Engineer: The target is a thioredoxin domain-containing protein from an unclassified Novosphingobium, possibly just one domain of it: MFVASWCAPCLAELARFEALEAAARPRRLLIVALDEGAGSTEMTRRFDGRQKLAISPREGWELLRRASAGRAAGLPYAVMTDETGRPCALRDRGLSEAELRTMAAACKG

The starting design is an 80-residue minibinder: SKLAHMKLKEYLKTERYKDYKEDLKSKGLNDHEMAIYLLLDLSDVFGVSDKDIDKFMNLADEKISEGMTLDEAFEDIANQ

Computed backbone of the complex, before any changes:
């Protein structure tokens, strides 16, 4: 789940994070922060380290670019990976419990 | 670094930059997103270090959030 503090839809998804996390089980739902500064810190402060992927914004954008197969994808964006860590499902518009189930079926998970 | 700023300034003059920017805009990306992909392209093609790219990404994001256009932000960064 890729987020930035300037992305209003991303903030709305974060407000529902616990419901999305529950729908993703047994997979982990991880927050990837794509910006730095006070807004990004406030956006992610309430989440613990196990709910976040500890990488730089540049590394996060590189992951997004790679997952979208070189397509210049914007936010909101989410990717699901298989057992080998390869992208197997993506969502480029708002994440929901229903979308997580569809993505899991595509990944055979 | 001073070399990284010079490389950015040179990149902004290229047809590659102009064409890629228009392509990104045609895909509906906002100025924050376009700035990122253009800076990643700078890194890939002109060999700007990861540290300098990180710095440029943060500067561009800040300037755009403050109300600059993409073009204004990049021009401002390039002249630092």

How does it sit?

Analyst: All the structures and binding outcomes here are computed, not measured. The binder docks mainly through helices 3 and 4. On helix 3, His32 and Glu33 lie against target Trp6, Ile36 and Tyr37 meet target Trp61, and Leu40 and Asp44 reach target Arg65. On helix 4, Asp50, Ile53, Asp54 and Met57 gather around target Arg58, while Asn58 and Asp61 hydrogen-bond to target Glu36 and Trp6, respectively. This design is our template until a better one replaces it.

Engineer: What do Leu24Trp, Tyr37Phe and Asp54Gly do in the first round?

Analyst: Together they are predicted to diminish binding sharply, leaving no reliable pose. Binder Tyr37 loses its hydroxyl, Asp54 loses the charge that pairs with target Arg58, and Leu24 on helix 2 grows bulkier beside target Ala72. Any of these could contribute.

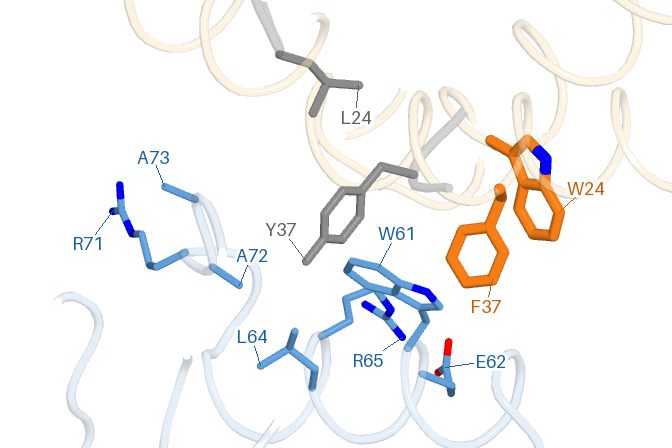
Tyr37Phe and Leu24Trp, with old side chains gray, new ones orange, and target residues including Trp61, Arg65 and Ala72 blue. Dashes in these pictures mark polar contacts in a single prediction; the discussion ignores those that don't recur across predictions.

Engineer: How about Asp23Glu, Lys27Gln and Lys55Glu?

Analyst: This set is predicted to boost binding and becomes the template. None of these positions on helices 2 and 4 holds a steady contact beforehand, and afterward only Gln27 grazes target Ala72. A like-charge approach between binder Asp44 and target Glu62 also disappears. A more negative binder may suit the site's arginines, but no single mutation can be credited.

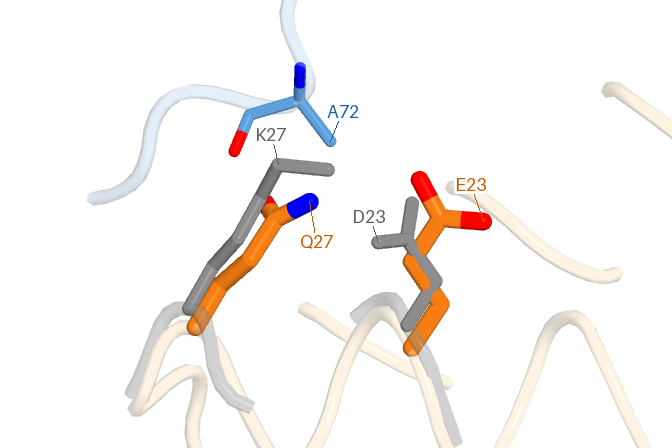
Lys27Gln and Asp23Glu with target Ala72.

Engineer: What happens with Leu40Glu, Ile53Glu and Asn58Tyr?

Analyst: Predicted binding diminishes greatly, and the docking becomes uncertain. In the template, Leu40 rests against target Glu62 and Arg65, Ile53 against target Arg58, and Asn58 against target Glu36. Putting charges into hydrophobic contacts is plausibly costly, especially beside Glu62, though the tyrosine may matter too.

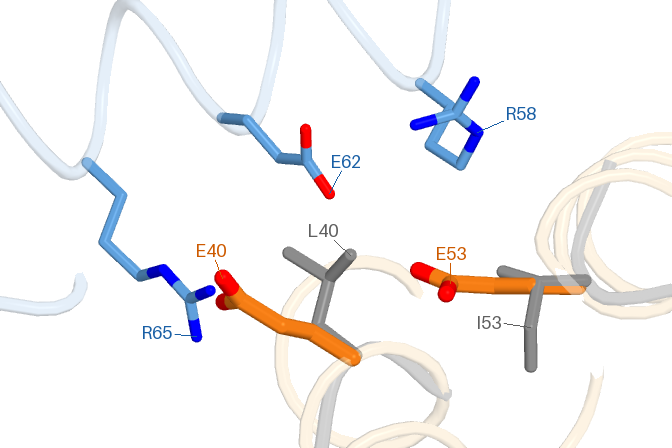
Leu40Glu and Ile53Glu, overlaid on the template's pose, with target Arg58, Glu62 and Arg65.

Engineer: And Asn58Gly alone?

Analyst: Binding is predicted to stay about level, so the template stands. Glycine gives up the hydrogen bond and packing with target Glu36, suggesting that this helix 4 contact adds little.

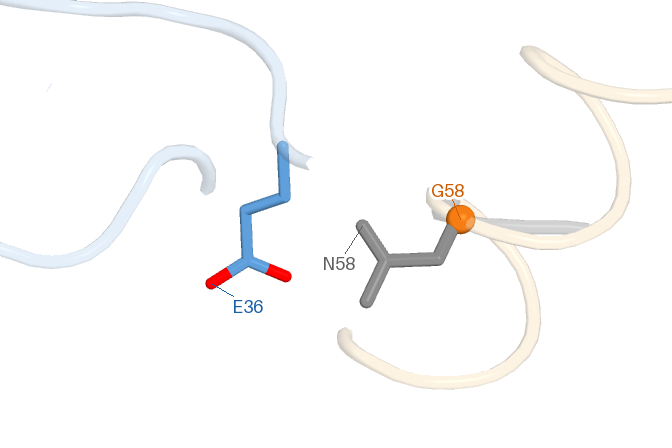
Asn58Gly beside target Glu36.

Engineer: What does Asn30Val do in the loop before helix 3?

Analyst: It is predicted to diminish binding and is dropped. Both side chains only brush target Trp6, so the contacts don't explain the loss.

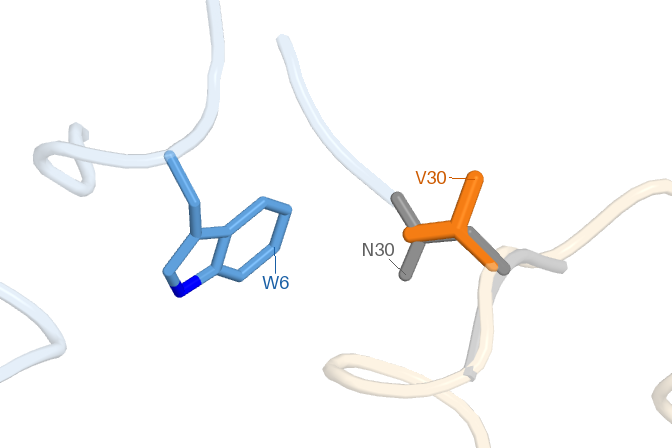
Asn30Val near target Trp6.

Engineer: And His32Trp on helix 3?

Analyst: Expected binding diminishes steeply. Histidine lies against target Trp6, whereas the tryptophan variant finds no dependable placement. The larger ring may simply not fit.

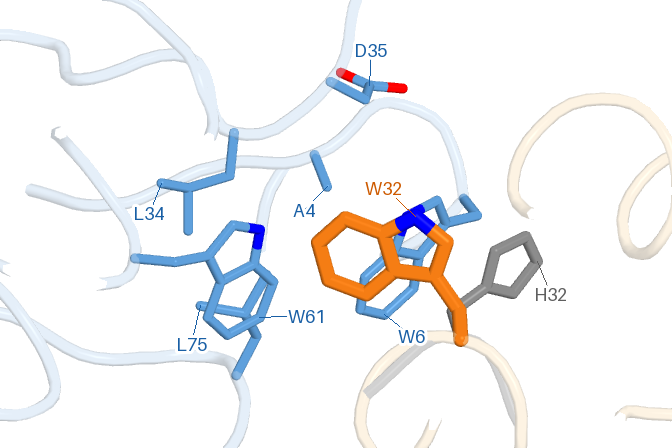
His32Trp, overlaid on the template's pose, with target Trp6, Leu34 and Asp35.

Engineer: How does Asp54Gln fare?

Analyst: It diminishes predicted binding, so aspartate stays. The salt bridge and packing with target Arg58 give way to a hydrogen bond to that residue's backbone. A neutral amide seems a poor substitute for the charge pair.

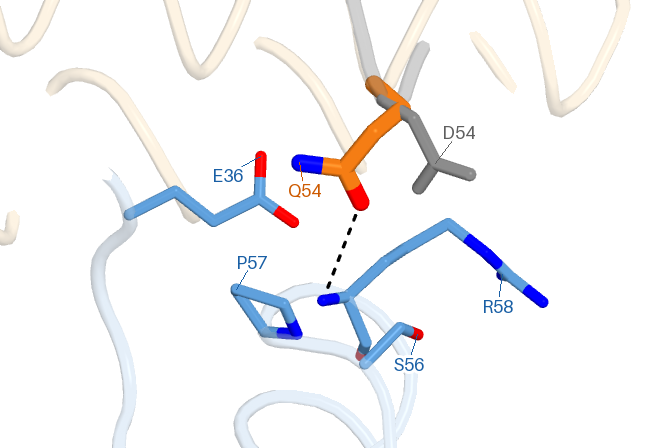
Asp54Gln with target Ser56, Pro57 and Arg58.

Engineer: What about Leu38Ala on helix 3?

Analyst: A boost in binding is predicted, and Ala38 joins the template. Neither residue steadily touches the target, and the only new interaction puts binder Asp61 near the similarly charged target Asp35. The contacts leave this gain unexplained.

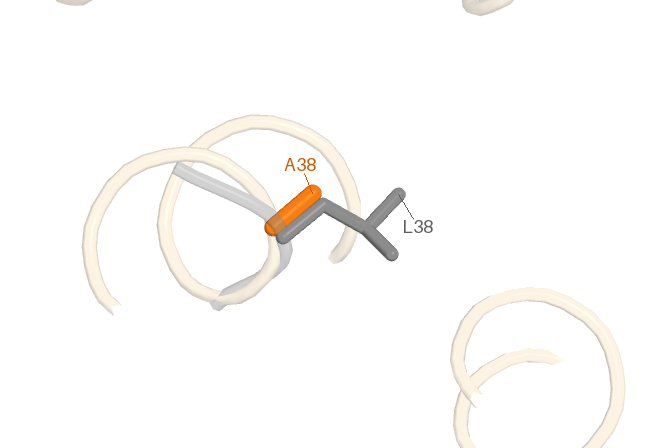
Leu38Ala, with no target residue close enough to draw.

Engineer: What comes of Asn58Phe?

Analyst: It is predicted to boost binding and is carried forward. The hydrogen bond to target Glu36 is replaced by packing against the same residue. The ring may cover the nonpolar stretch of that glutamate's side chain, though that is a tentative reading.

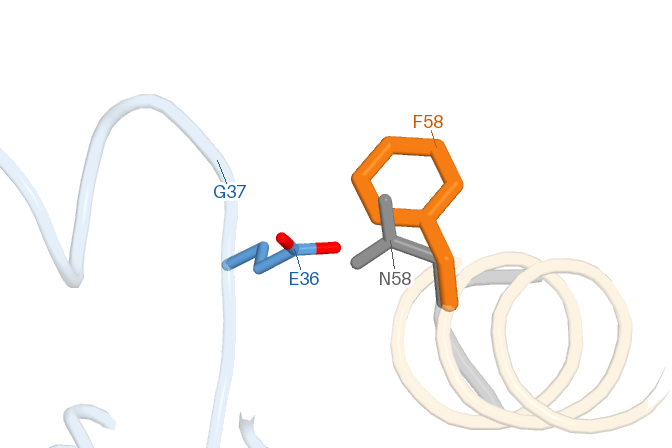
Asn58Phe with target Glu36 and Gly37.

Engineer: And Ile36Gly, within helix 3?

Analyst: Modelled binding gets a boost, making this the template. Isoleucine presses against target Trp61, while glycine hardly reaches it, yet binder Glu33, Leu40 and Met57 all gain contact with that tryptophan. Glycine usually costs helix stability, but removing a branched side chain here may let the surrounding residues close around the ring.

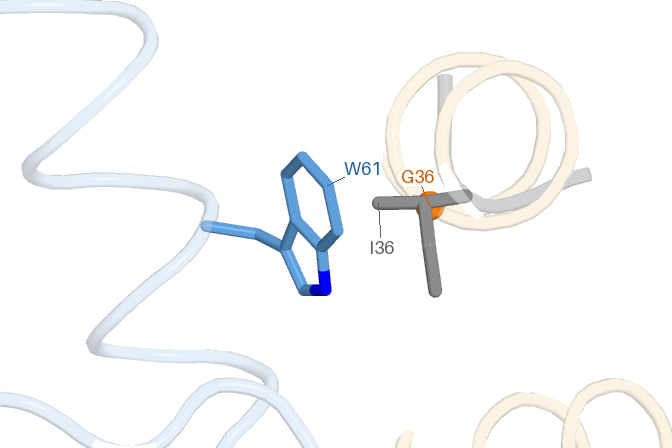
Ile36Gly beside target Trp61.

Engineer: The next round combines Tyr37Gly, Leu40Ile and Phe58His. What follows?

Analyst: The combination is predicted to diminish binding severely. Binder Tyr37 spans target Trp61, Arg65, Ala72 and Ala73 and hydrogen-bonds to the Ala73 backbone; glycine merely skims Trp61 and Arg65. Ile40 keeps leucine's partners, His58 scarcely meets target Glu36, and binder Glu33 loses target Trp61. A new salt bridge from binder Asp41 to target Arg65 comes with binder Arg16 approaching that same positive charge. The missing tyrosine ring is a likely cause, although it isn't isolated.

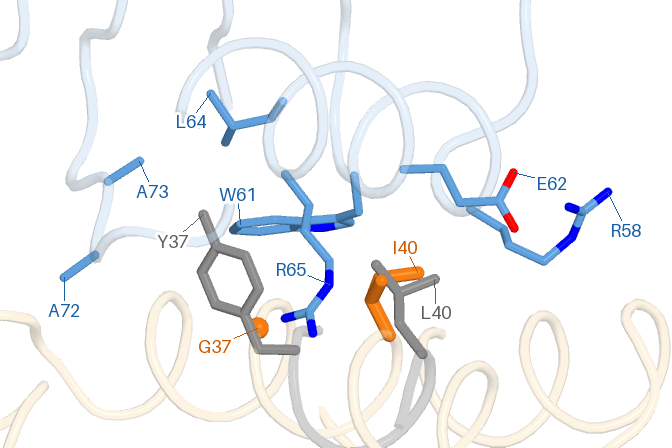
Leu40Ile and Tyr37Gly with target Trp61, Glu62, Arg65 and Ala73.

Engineer: What about Leu40Phe by itself?

Analyst: Predicted binding is greatly diminished, with no trustworthy pose. Leucine fits against Trp61, Glu62 and Arg65 on the target's helix, where a rigid aromatic ring is probably too large.

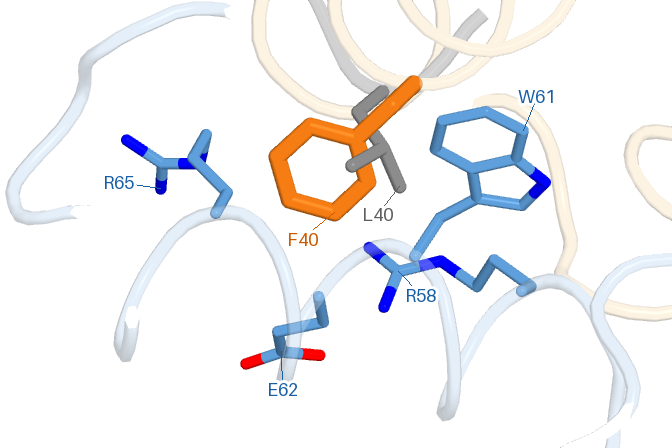
Leu40Phe with target Trp61, Glu62 and Arg65.

Engineer: And Glu33Lys?

Analyst: The charge reversal is predicted to diminish binding drastically. Binder Glu33 nestles against target Trp6, Trp61 and Gly74 and hydrogen-bonds to the Leu75 backbone. Lysine cannot accept a hydrogen bond as a carboxylate does, which may be why no convincing complex emerges.

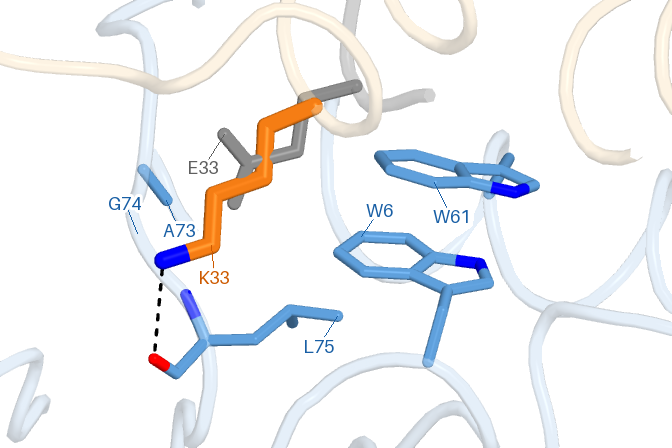
Glu33Lys with target Trp6, Trp61, Gly74 and Leu75.

Engineer: What does Met57Pro do?

Analyst: It strongly diminishes computed binding. Methionine touches both target Arg58 and Trp61, while the proline variant has no settled pose. Proline removes that long side chain and probably distorts helix 4 as well.

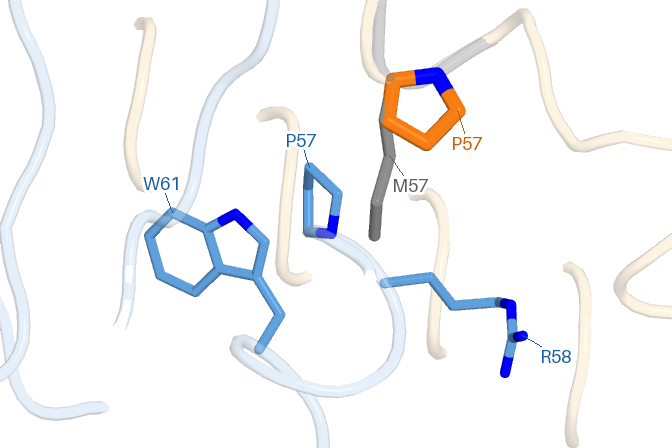
Met57Pro, overlaid on the template's pose, with target Pro57, Arg58 and Trp61.

Engineer: How about Phe58Asn, restoring the starting residue?

Analyst: Predicted binding is essentially unchanged, and the template keeps Phe58. Asparagine regains its hydrogen bond to target Glu36, while binder Asp54 trades its salt bridge for hydrogen bonds to target Ser56 and the Arg58 backbone. Phenylalanine's earlier advantage may therefore depend on the surrounding sequence, which now includes Gly36.

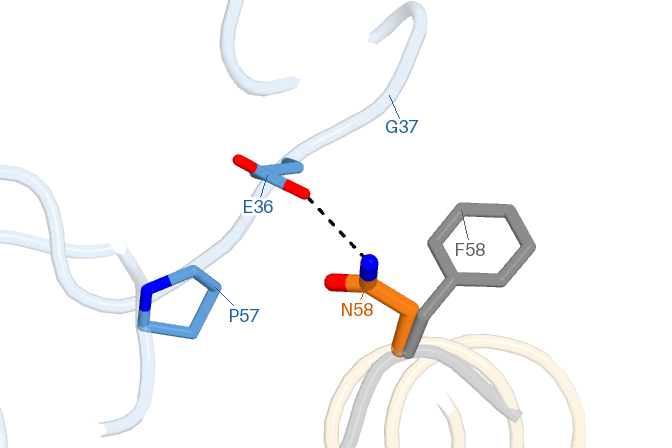
Phe58Asn with target Glu36, Gly37 and Pro57.

Engineer: And Leu24Ile on helix 2?

Analyst: It makes little difference to predicted binding, so leucine remains. Either isomer just grazes target Ala72, consistent with a peripheral position. Binder Leu40 loses contact with target Glu62 at no evident cost.

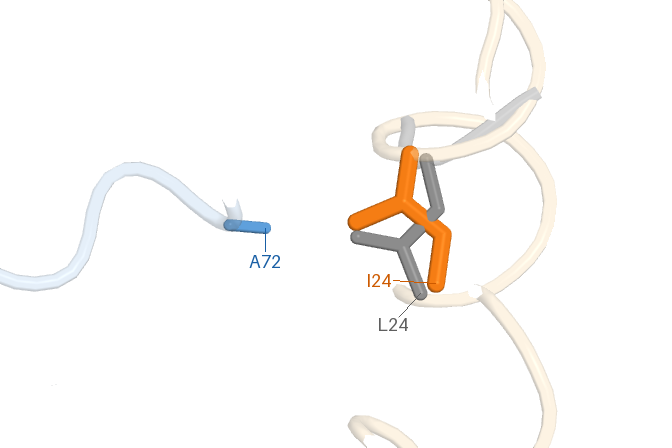
Leu24Ile near target Ala72.

Engineer: What do Leu29Phe, Glu33Met and Asp50Tyr do together?

Analyst: They are predicted to diminish binding markedly. In the binder's loop, Phe29 extends leucine's contact with target Ala72 to Ala73 and Gly74. Met33 keeps glutamate's packing but loses the hydrogen bond to target Leu75. Tyr50 still lies against target Arg58, but the salt bridges from binder positions 50 and 54 vanish. Extra nonpolar contact apparently cannot replace those polar interactions.

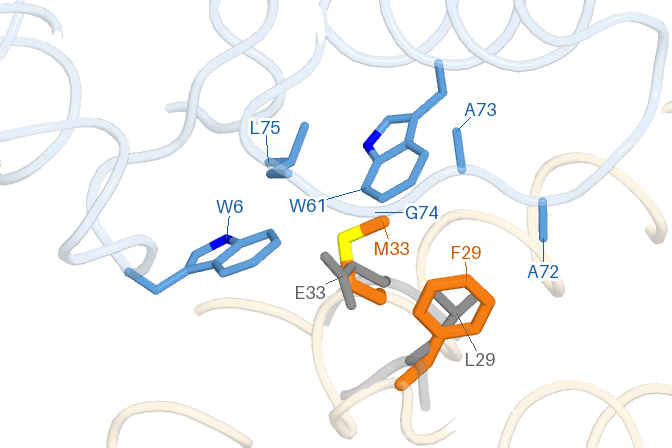
Glu33Met and Leu29Phe with target Trp6, Ala72, Gly74 and Leu75.

Engineer: What about Glu33Tyr alone?

Analyst: Binding is expected to diminish heavily. Tyrosine retains a hydrogen bond to the target Leu75 backbone, so that bond alone seems insufficient. It loses target Trp61, while binder Tyr37 stops packing against target Arg65 and Ala73, and binder Asp54 loses its salt bridge. The ring may shift the wider interface.

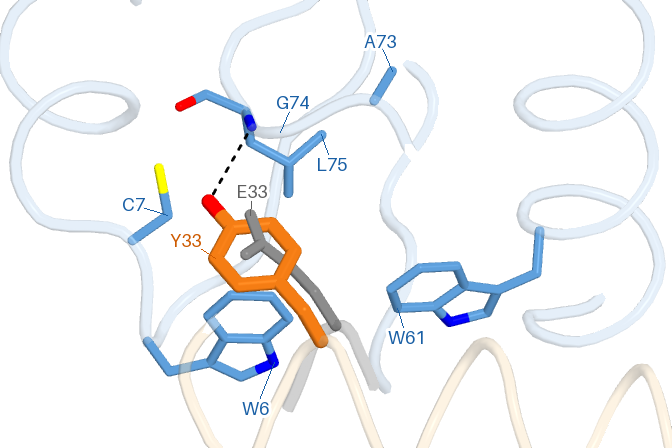
Glu33Tyr with target Trp6, Trp61, Gly74 and Leu75.

Engineer: And Glu33Arg, Tyr37Val and Asp54Tyr?

Analyst: This round sharply diminishes predicted binding and yields no credible docking. It replaces the carboxylate at target Leu75, the ring across target Trp61 and Arg65, and an acidic partner of target Arg58. Their separate costs can't be untangled.

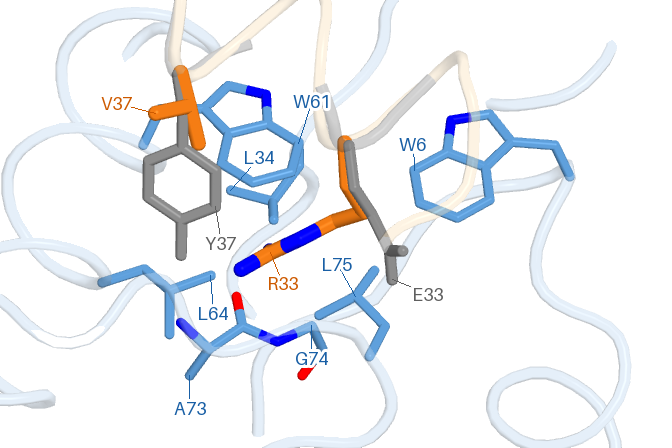
Glu33Arg and Tyr37Val, overlaid on the template's pose, with target Trp6, Trp61, Ala73 and Leu75.

Engineer: Which design comes out best?

Analyst: The template carrying Asp23Glu, Lys27Gln, Ile36Gly, Leu38Ala, Lys55Glu and Asn58Phe. It is predicted to bind far better than the start, with a confidently modelled interface. Its sequence is: SKLAHMKLKEYLKTERYKDYKEELKSQGLNDHEMAGYALLDLSDVFGVSDKDIDEFMFLADEKISEGMTLDEAFEDIANQ

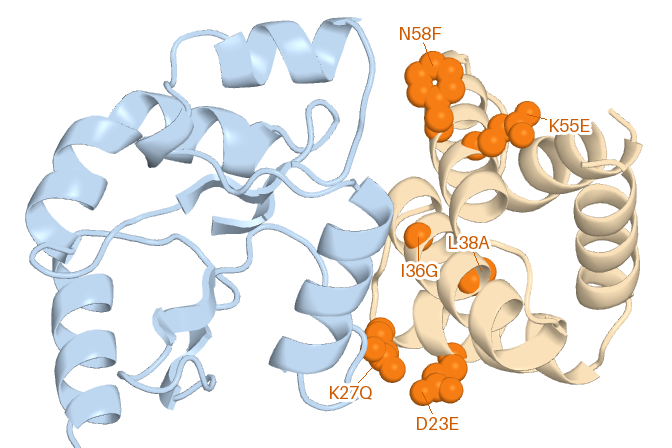
The whole final complex, with the target pale blue, the binder pale orange, and side chains that differ from the start as orange spheres.

Engineer: So what does this target want from a binder?

Analyst: The predictions favor a close fit around target Trp61, formed by binder Glu33, Tyr37, Leu40 and Met57, with glycine leaving room at 36. Position 33 prefers glutamate, reaching the target Leu75 backbone, over lysine or tyrosine. Tyr37 supplies a broad ring and a hydrogen bond to the target Ala73 backbone, though it is only ever replaced alongside other mutations. Binder His32 and Leu29 cover target Trp6 and Ala72, respectively.

They also favor acidic side chains facing the target's arginines: binder Asp44 at Arg65, and Asp50 and Asp54 at Arg58, with binder Ile53 and Met57 providing nonpolar support. Binder position 58 is more forgiving, and residues with little direct contact, such as 30 and 38, can still matter.

The predictions argue against bulkier rings at binder positions 32 and 40, proline at 57, and trading away the interface carboxylates for neutral or positive side chains.